Q: What are the target and the starting design, and how do they sit together?

A: The target is a bacterial methylated-DNA--protein-cysteine methyltransferase: MQRIDSLSWSELESPFGSLLAAASECGLAILMRTDSRYMPQGERGKHCPGLPLFTELSRQLEAYAAGERREFSVPLDPHGTEFQLRVWQALLRIPWGSTTSYLQLARELGNEGAVRAVGHANGRNPIHILIPCHRVIGGDGSLRGYAGGIGMKQQLLEIEGHAAQTRQAGLFG

The starting design is a 65-residue minibinder: SEEEELERKMRARGLSKEERELVKRYVRAGGPRATESSLANLSKEELRRIIKLLLRGQIYFANRR

The two are predicted to dock like this:
């Protein structure tokens, strides 16, 4: 359970909507839309809208949304079990512009039998965008789901050049 | 050696002796390429600590696969 009463936080306006950002002394611990499925409950810690980490995070998010940045350099400190942390770390190895399947991710972790557990850990990622859980899709190419909403997952994949998600609206409209 | 180079980098980044020994055990088990069976020689808490060091950017491995 992520305790947020010890984290410094801000709500950031971003190209992806309002995001809760929260950080420990060691790095960013939470980044998600304020309407996300697993938004932490309880009293928040210190409101720090001017924290240099949050200012830099906003700058990187703007550049990413504009197609000018592919990788993030903000230090990360997510809270989780050893298994969750291994899954989230494996997500970071999926390159910008690539996707993988839940089965393939389980194979990379050396446990093909853990596909459901991998999917669950992927959905519980507390740091959206920077830990790229949106890059995991169904083996059939379907998006399946996303804790920040399927529309955000589509948006992120489109920024990263995933052709299957590109609408052709306006070509004939 | 590769281990000597790793030790030098870890000292430069301020890792404690305990942290440096832990990272060396992780590298000996295969590091980023370790299988679940290779990691069985590290406790769950030890693995959590190593992964948090990686995520915080306190250590890096150049070889990605």
């Amino acid at each position: 359970m992520q305790r947020i009463d010890s984290l410094s936080w801000s709500e950031l306006e971003s190209p992806f909507g309002s995001l809760l950002a929260a950080a420990s002394e060691c790095g960013l611990a939470i980044l998600m839309r304020t309407d996300s499925r697993y938004m932490p409950q309880g009293e928040r810690g210190k409101h720090c809208p001017g924290l240099p980490l949050f200012t830099e995070l906003s700058r990187q998010l703007e550049a990413y949304a504009a197609g000018e940045r592919r990788e993030f350099s903000v230090p990360l400190d997510p809270h989780g079990t050893e298994f969750q942390l291994r899954v989230w770390q494996a997500l970071l190895r999926i390159p910008w512009g690539s996707t993988t399947s839940y089965l393939q991710l389980a194979r990379e972790l050396g446990n093909e039998g853990a596909v459901r557990a991998v999917g669950h850990a992927n959905g519980r990622n507390p740091i959206h965008i920077l830990i790229p859980c949106h890059r995991v899709i169904g083996g059939d190419g379907s998006l399946r789901g996303y804790a920040g909403g399927i529309g955000m997952k589509q948006q992120l994949l489109e920024i990263e050049g995933h052709a299957a998600q590109t609408r052709q609206a306006g070509l004939f409209g | 050696s590769e281990e000597e180079e790793l030790e030098r980098k870890m000292r430069a980044r301020g890792l404690s002796k305990e942290e440096r020994e832990l990272v060396k055990r992780y590298v000996r088990a295969g590091g980023p390429r370790a299988t679940e069976s290779s990691l069985a020689n590290l406790s769950k808490e030890e693995l959590r600590r190593i992964i948090k060091l990686l995520l915080r950017g306190q250590i890096y491995f150049a070889n990605r696969r």

All structures and binding effects here are computed, not measured, and may be mistaken. The binder lays its third helix across a target helix and the preceding loop. Binder K44 and L47 touch target E82, while binder I51 rests against target L85, R86 and Q89. Binder R48 and K52 hydrogen-bond to the backbone of target G80 and P78, respectively, and binder L55 and R56 make backbone hydrogen bonds with target L76. Salt bridges join binder K52 and R56 to target D77, and binder E36 to target R86.

Q: Does R56→K improve binding, or is it a liability?

A: It's a predicted liability. In helix 3, the arginine touches target C26 and pairs with D77. Lysine keeps the charge, yet the variant has no reliable placement, suggesting that arginine's reach or broad hydrogen-bonding tip matters.

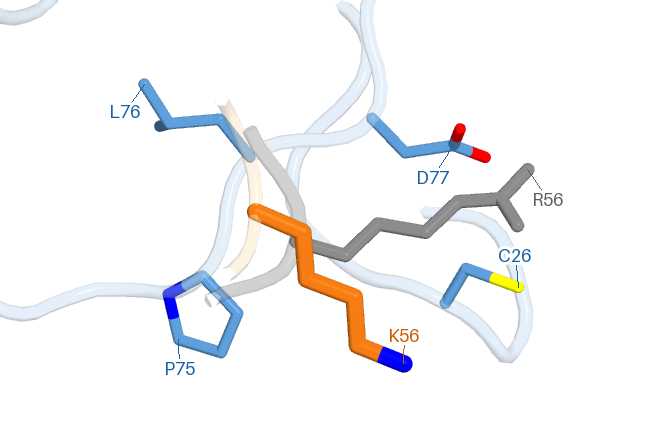
R56→K near target C26, L76 and D77, with the old side chain gray, the new one orange and target residues blue. Throughout, dashed lines are the polar contacts of just the one model drawn; some don't hold up in repeat predictions, and the text doesn't count them.

Q: What is the verdict on R56→T: a help, a hindrance, or neither?

A: A hindrance, by prediction. The binding arrangement becomes uncertain. Threonine is short and uncharged, so it cannot replace the salt bridge to target D77.

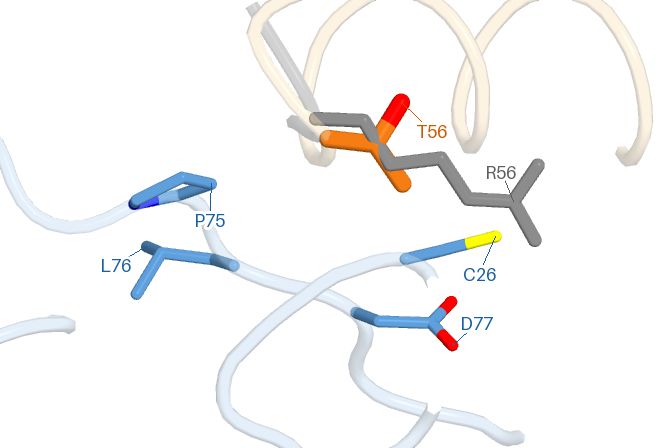
R56→T beside target C26, L76 and D77.

Q: How does R56→H compare with the running best in affinity?

A: Its predicted affinity falls short, with no dependable pose. Histidine is shorter than arginine and mostly neutral, probably a poor partner for target D77.

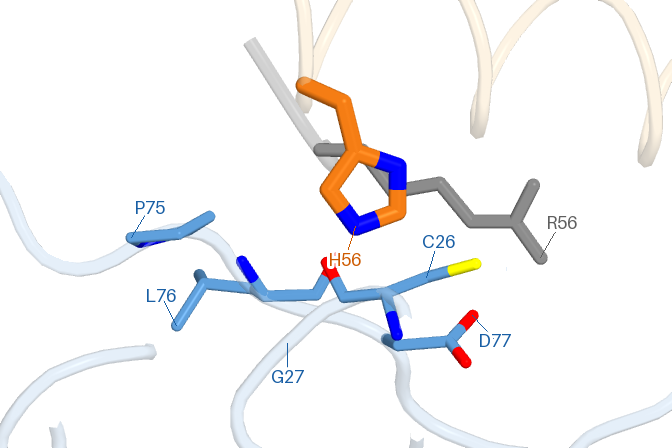
R56→H, overlaid on the earlier design's pose, near target C26, L76 and D77.

Q: Would you expect K52→V to destabilise the complex?

A: Yes, it is likely destabilised, and its geometry is unresolved. This helix 3 lysine pairs with target D77, hydrogen-bonds to the backbone of P78 and lies against L85. Valine's small hydrocarbon side chain can supply neither polar interaction.

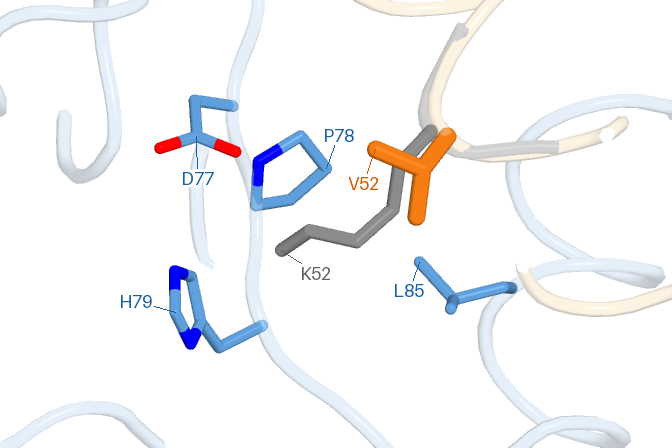
K52→V with target D77, P78 and L85.

Q: Does K44→L strengthen, weaken or preserve binding?

A: Weakens, by this estimate, leaving no trustworthy pose. The lysine, early in helix 3, leans against target E82. Even without a salt bridge, a positive charge may suit that acidic neighbour better than leucine does.

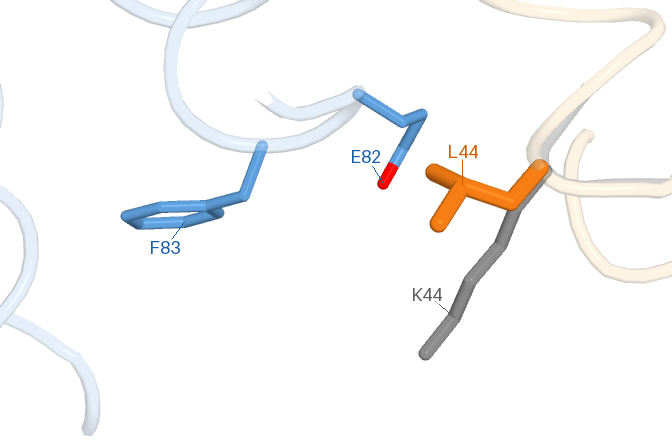
K44→L, overlaid on the earlier design's pose, near target E82 and F83.

Q: Is I50→V an improvement or a liability?

A: A large predicted improvement, and it becomes the running best. Neither residue at this helix 3 position keeps contact with the target. Elsewhere, binder Y26 gains a hydrogen bond to target Q89, and binder P32 settles against target Q89 and R93. Removing one methyl group may let the binder's own fold seat differently, an indirect effect.

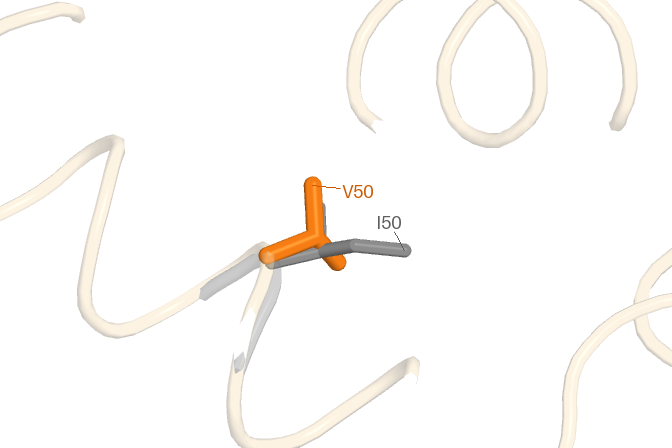
I50→V, with no target residue close enough to be drawn.

Q: Does L55→Y help or hinder?

A: It is predicted to hinder greatly. Both helix 3 residues touch target L76 and P78. Tyrosine also reaches target L85, W88, Q89 and L92, hydrogen-bonding to the backbone of L85 and Q89, and binder L54 meets Q89. But the backbone bond to target L76 goes, as do the contacts of binder Y26 and P32 with target Q89. The bulky ring seems to win its contacts by displacing more useful ones.

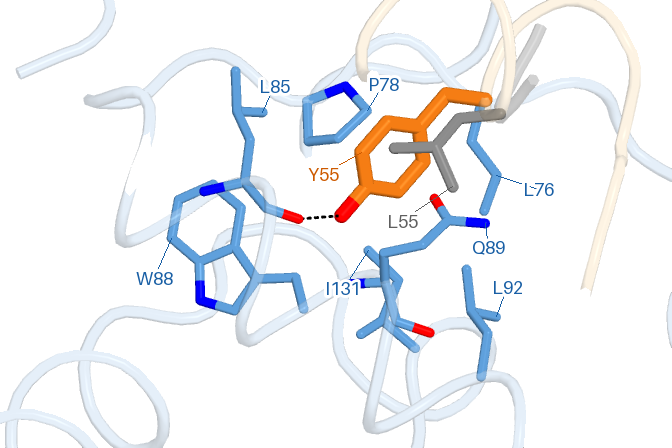
L55→Y among target L76, P78, L85, W88, Q89 and L92.

Q: How does L55→V measure up to the running best?

A: It falls far short in predicted affinity, and its placement is unclear. Valine is shorter and less comfortable in a helix, and may not fill the space by target L76 and P78. With tyrosine also faring badly, leucine's size and shape appear to matter.

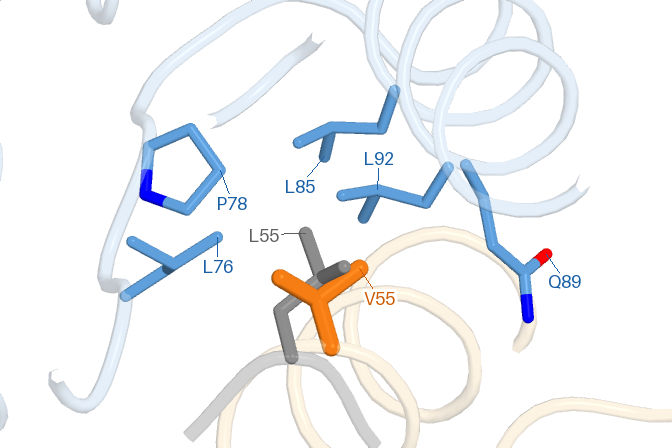
L55→V near target L76, P78 and L85.

Q: Should K44→Y destabilise the complex?

A: Yes, severely in the prediction, with no settled arrangement. Like leucine, tyrosine removes a flexible, positive side chain from beside target E82, which supports the same electrostatic reading.

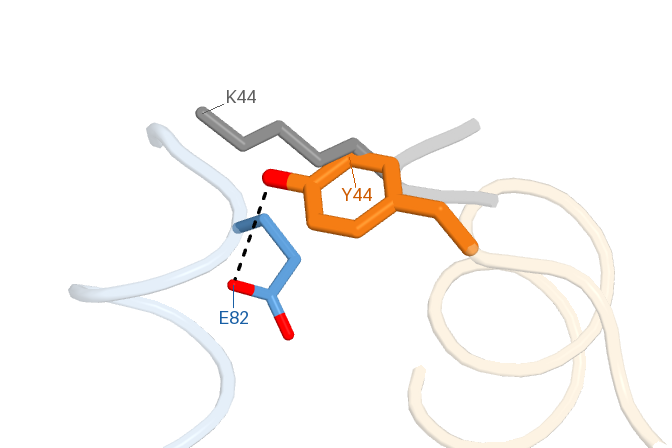
K44→Y next to target E82.

Q: What is your estimate for L39→K?

A: It is expected to weaken binding sharply. This loop leucine only grazes target R86, and lysine holds no lasting contact. Binder Y26 and P32 lose target Q89, which binder L54 and L55 touch instead. A positive charge near the target's arginine, or lost hydrophobic support within the binder, could explain the rearrangement.

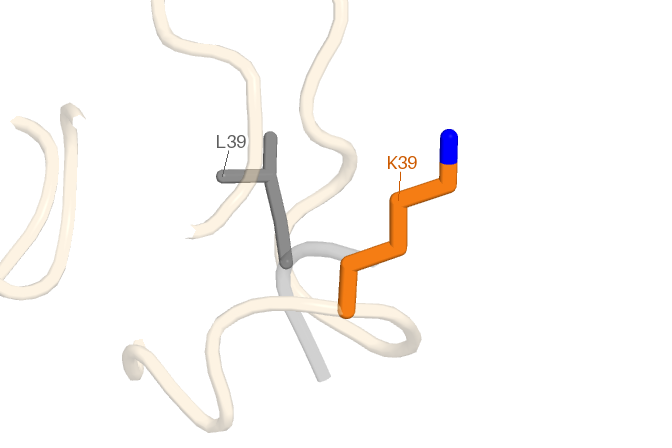
L39→K, with the old binder laid onto the new pose and no target residue close enough to be drawn.

Q: Does R56→P improve binding, or is it a liability?

A: It's a major predicted liability. The pose shifts, and proline meets target L92 instead of C26, L76 and D77. Binder L55 and Q58 lose their hydrogen bonds to the backbone of target L76 and V74, and binder Y60 leaves target L92. Proline lacks both a charge and a backbone NH, and probably distorts the helix end.

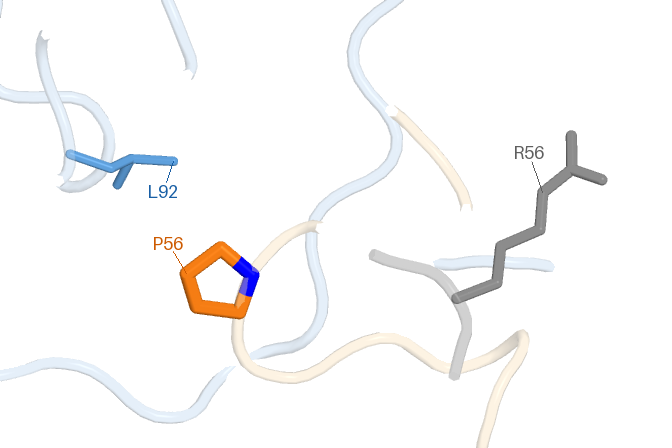
R56→P near target L92, with the old binder laid onto the new pose.

Q: Is Y26→A a help, a hindrance, or neither?

A: A serious hindrance, as modelled, with no reliable pose. The tyrosine reaches from helix 2 to hydrogen-bond with target Q89. Alanine's side chain cannot do that, and losing the ring may also loosen the binder's fold.

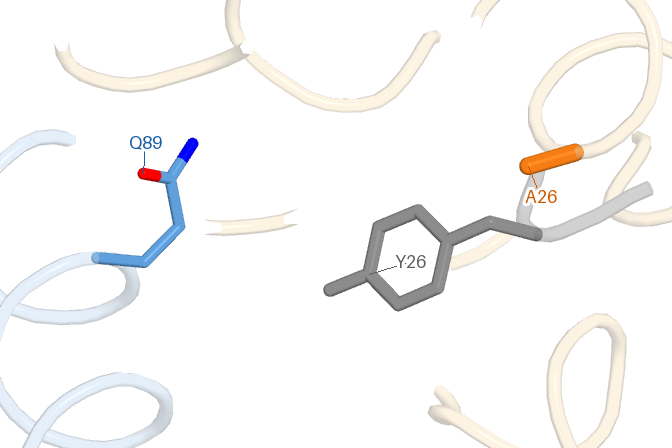
Y26→A with target Q89.

Q: Where does I51→E stand against the running best?

A: Far below it in predicted affinity, with an uncertain placement. The isoleucine sits mid-interface against target L85, R86 and Q89. Glutamate might seem a partner for R86, but burying a charge in place of hydrocarbon is probably too costly.

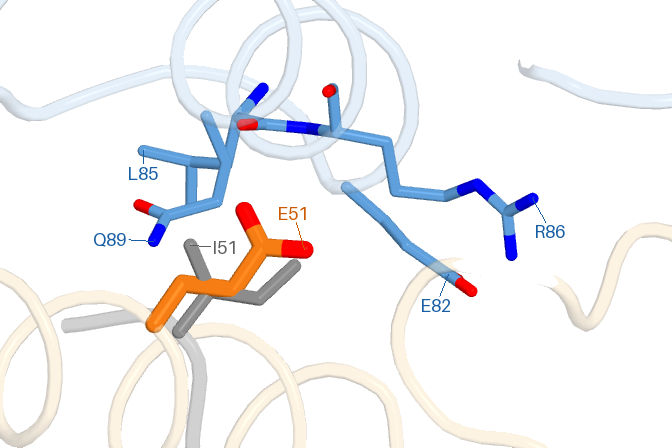
I51→E facing target E82, L85, R86 and Q89.

Q: Would you expect Y26→D to destabilise the complex?

A: Yes, it is likely much less stable, and no clear pose emerges. Aspartate can accept hydrogen bonds but is probably too short to reach target Q89. Like alanine, it lacks tyrosine's length and ring.

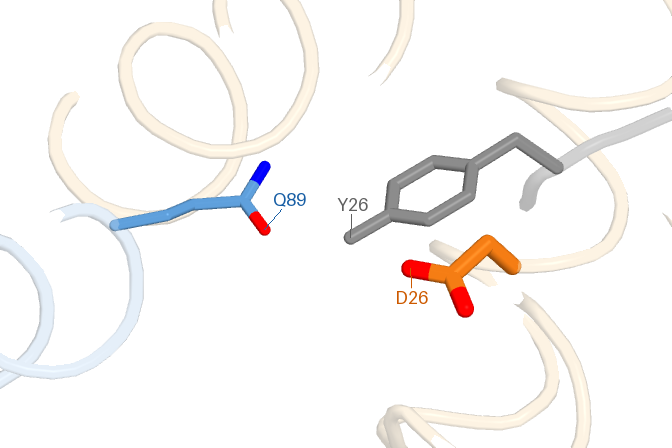
Y26→D, overlaid on the earlier design's pose, near target Q89.

Q: Does Q58→G strengthen, weaken or preserve binding?

A: Strengthens, by this estimate, so it joins I50→V in the running best. In the loop after helix 3, glutamine touches target S73, V74 and P75 and hydrogen-bonds to the V74 backbone. Glycine gives all that up, but binder Y60 gains contact with target L76, and binder N63 forms hydrogen bonds with target R93, one between their backbones. Glycine's flexibility plausibly lets the tail lie along the target.

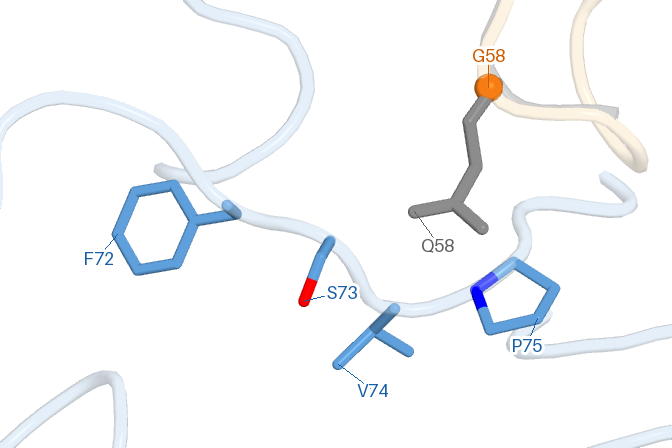
Q58→G beside target S73, V74 and P75.

Q: Is L47→I an improvement or a liability?

A: A predicted improvement, and it is carried forward. In the running best, this helix 3 leucine no longer has a steady target contact. Isoleucine meets target E82 and R86, and binder L39 now rests against R86 too. Branching nearer the backbone may fit the hydrocarbon stems of those charged residues better.

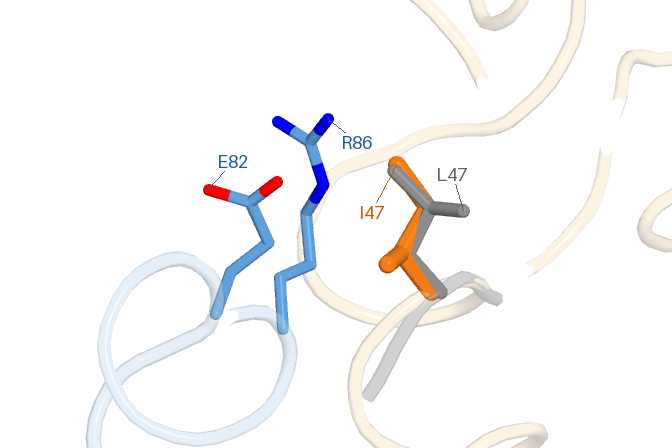
L47→I with target E82 and R86.

Q: What is the verdict on R56→K in this background?

A: A large predicted hindrance. Lysine keeps the contact with target C26 and the backbone bond to L76, but loses D77, salt bridge included. Binder L55 also slips off target L92. This suggests that charge alone is not enough without arginine's geometry.

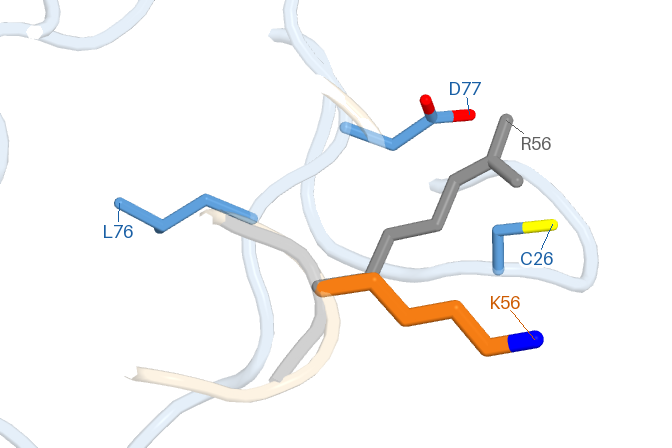
R56→K near target C26, L76 and D77.

Q: How does F61→Q compare with the running best?

A: Its computed affinity is far lower. In the tail, phenylalanine's backbone hydrogen-bonds to target R93, whereas glutamine keeps no stable contact. Binder N63 loses its bonds to target R93, binder L55 leaves target L92, and binder Y60 moves to target F72 and V74. The ring may hold the tail in position, though the contacts don't show how.

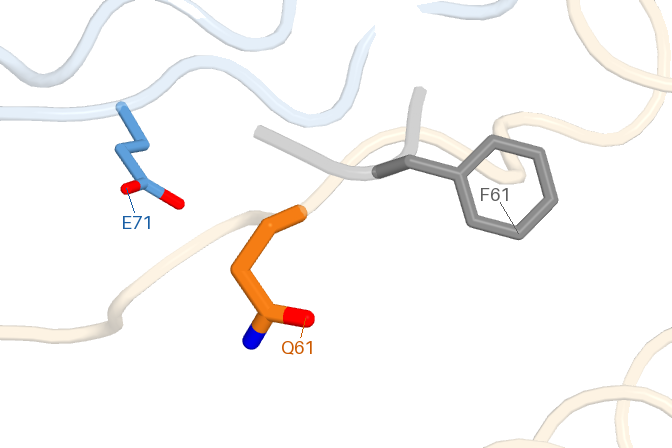
F61→Q near target E71, with the old binder laid onto the new pose.

Q: Is I51→Q likely to destabilise the complex?

A: Yes, greatly by prediction, and the pose is again unresolved. Glutamine is neutral, so glutamate's charge was probably not the whole problem. The patch formed by target L85, R86 and Q89 seems to need a hydrophobic partner.

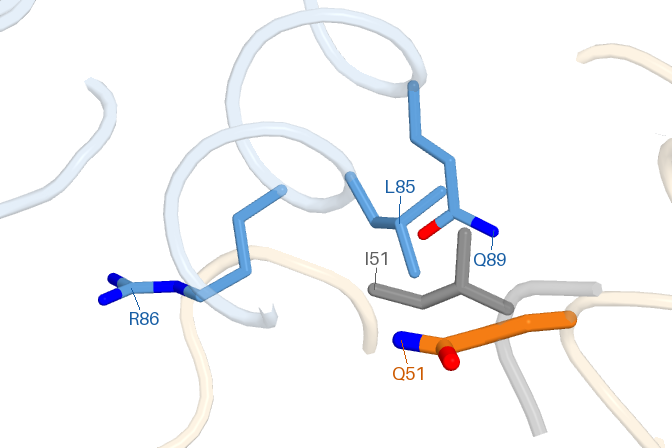
I51→Q facing target L85, R86 and Q89.

Q: Which design comes out best overall?

A: The one carrying L47→I/I50→V/Q58→G, which is predicted to bind far better than the start and has a confidently modelled interface.

Its sequence is: SEEEELERKMRARGLSKEERELVKRYVRAGGPRATESSLANLSKEEIRRVIKLLLRGGIYFANRR

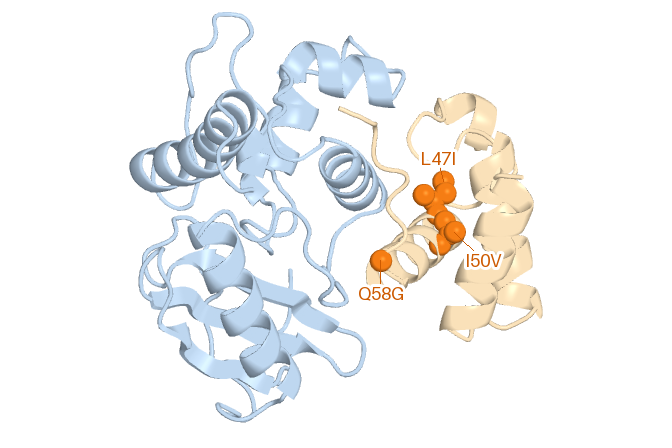
The whole final complex, with the target pale blue, the binder pale orange and side chains that differ from the start as orange spheres.

Q: What does this target want from a binder?

A: The predictions favor a hydrophobic centre on helix 3: binder I47 against target E82 and R86, I51 against target L85, R86 and Q89, and L55 against target L76, P78 and L92. Around it they favor positive side chains, with binder K44 beside target E82 and binder K52 and R56 paired with target D77. Binder R48 also bonds to the backbone of target G80, though no variant tests it.

Beyond that helix, they favor binder Y26 reaching target Q89, leucine at binder position 39, and phenylalanine at 61 in a tail that bonds to target R93. Valine at binder position 50 and glycine at 58 appear to help indirectly, by letting other residues engage.

They disfavor polar residues at binder position 51, tyrosine or valine at 55, short side chains at 26, loss of the charge at 44 or 52, and every replacement tried for R56, even lysine. Extra contacts from one side chain are a poor trade in these models when they displace the surrounding network.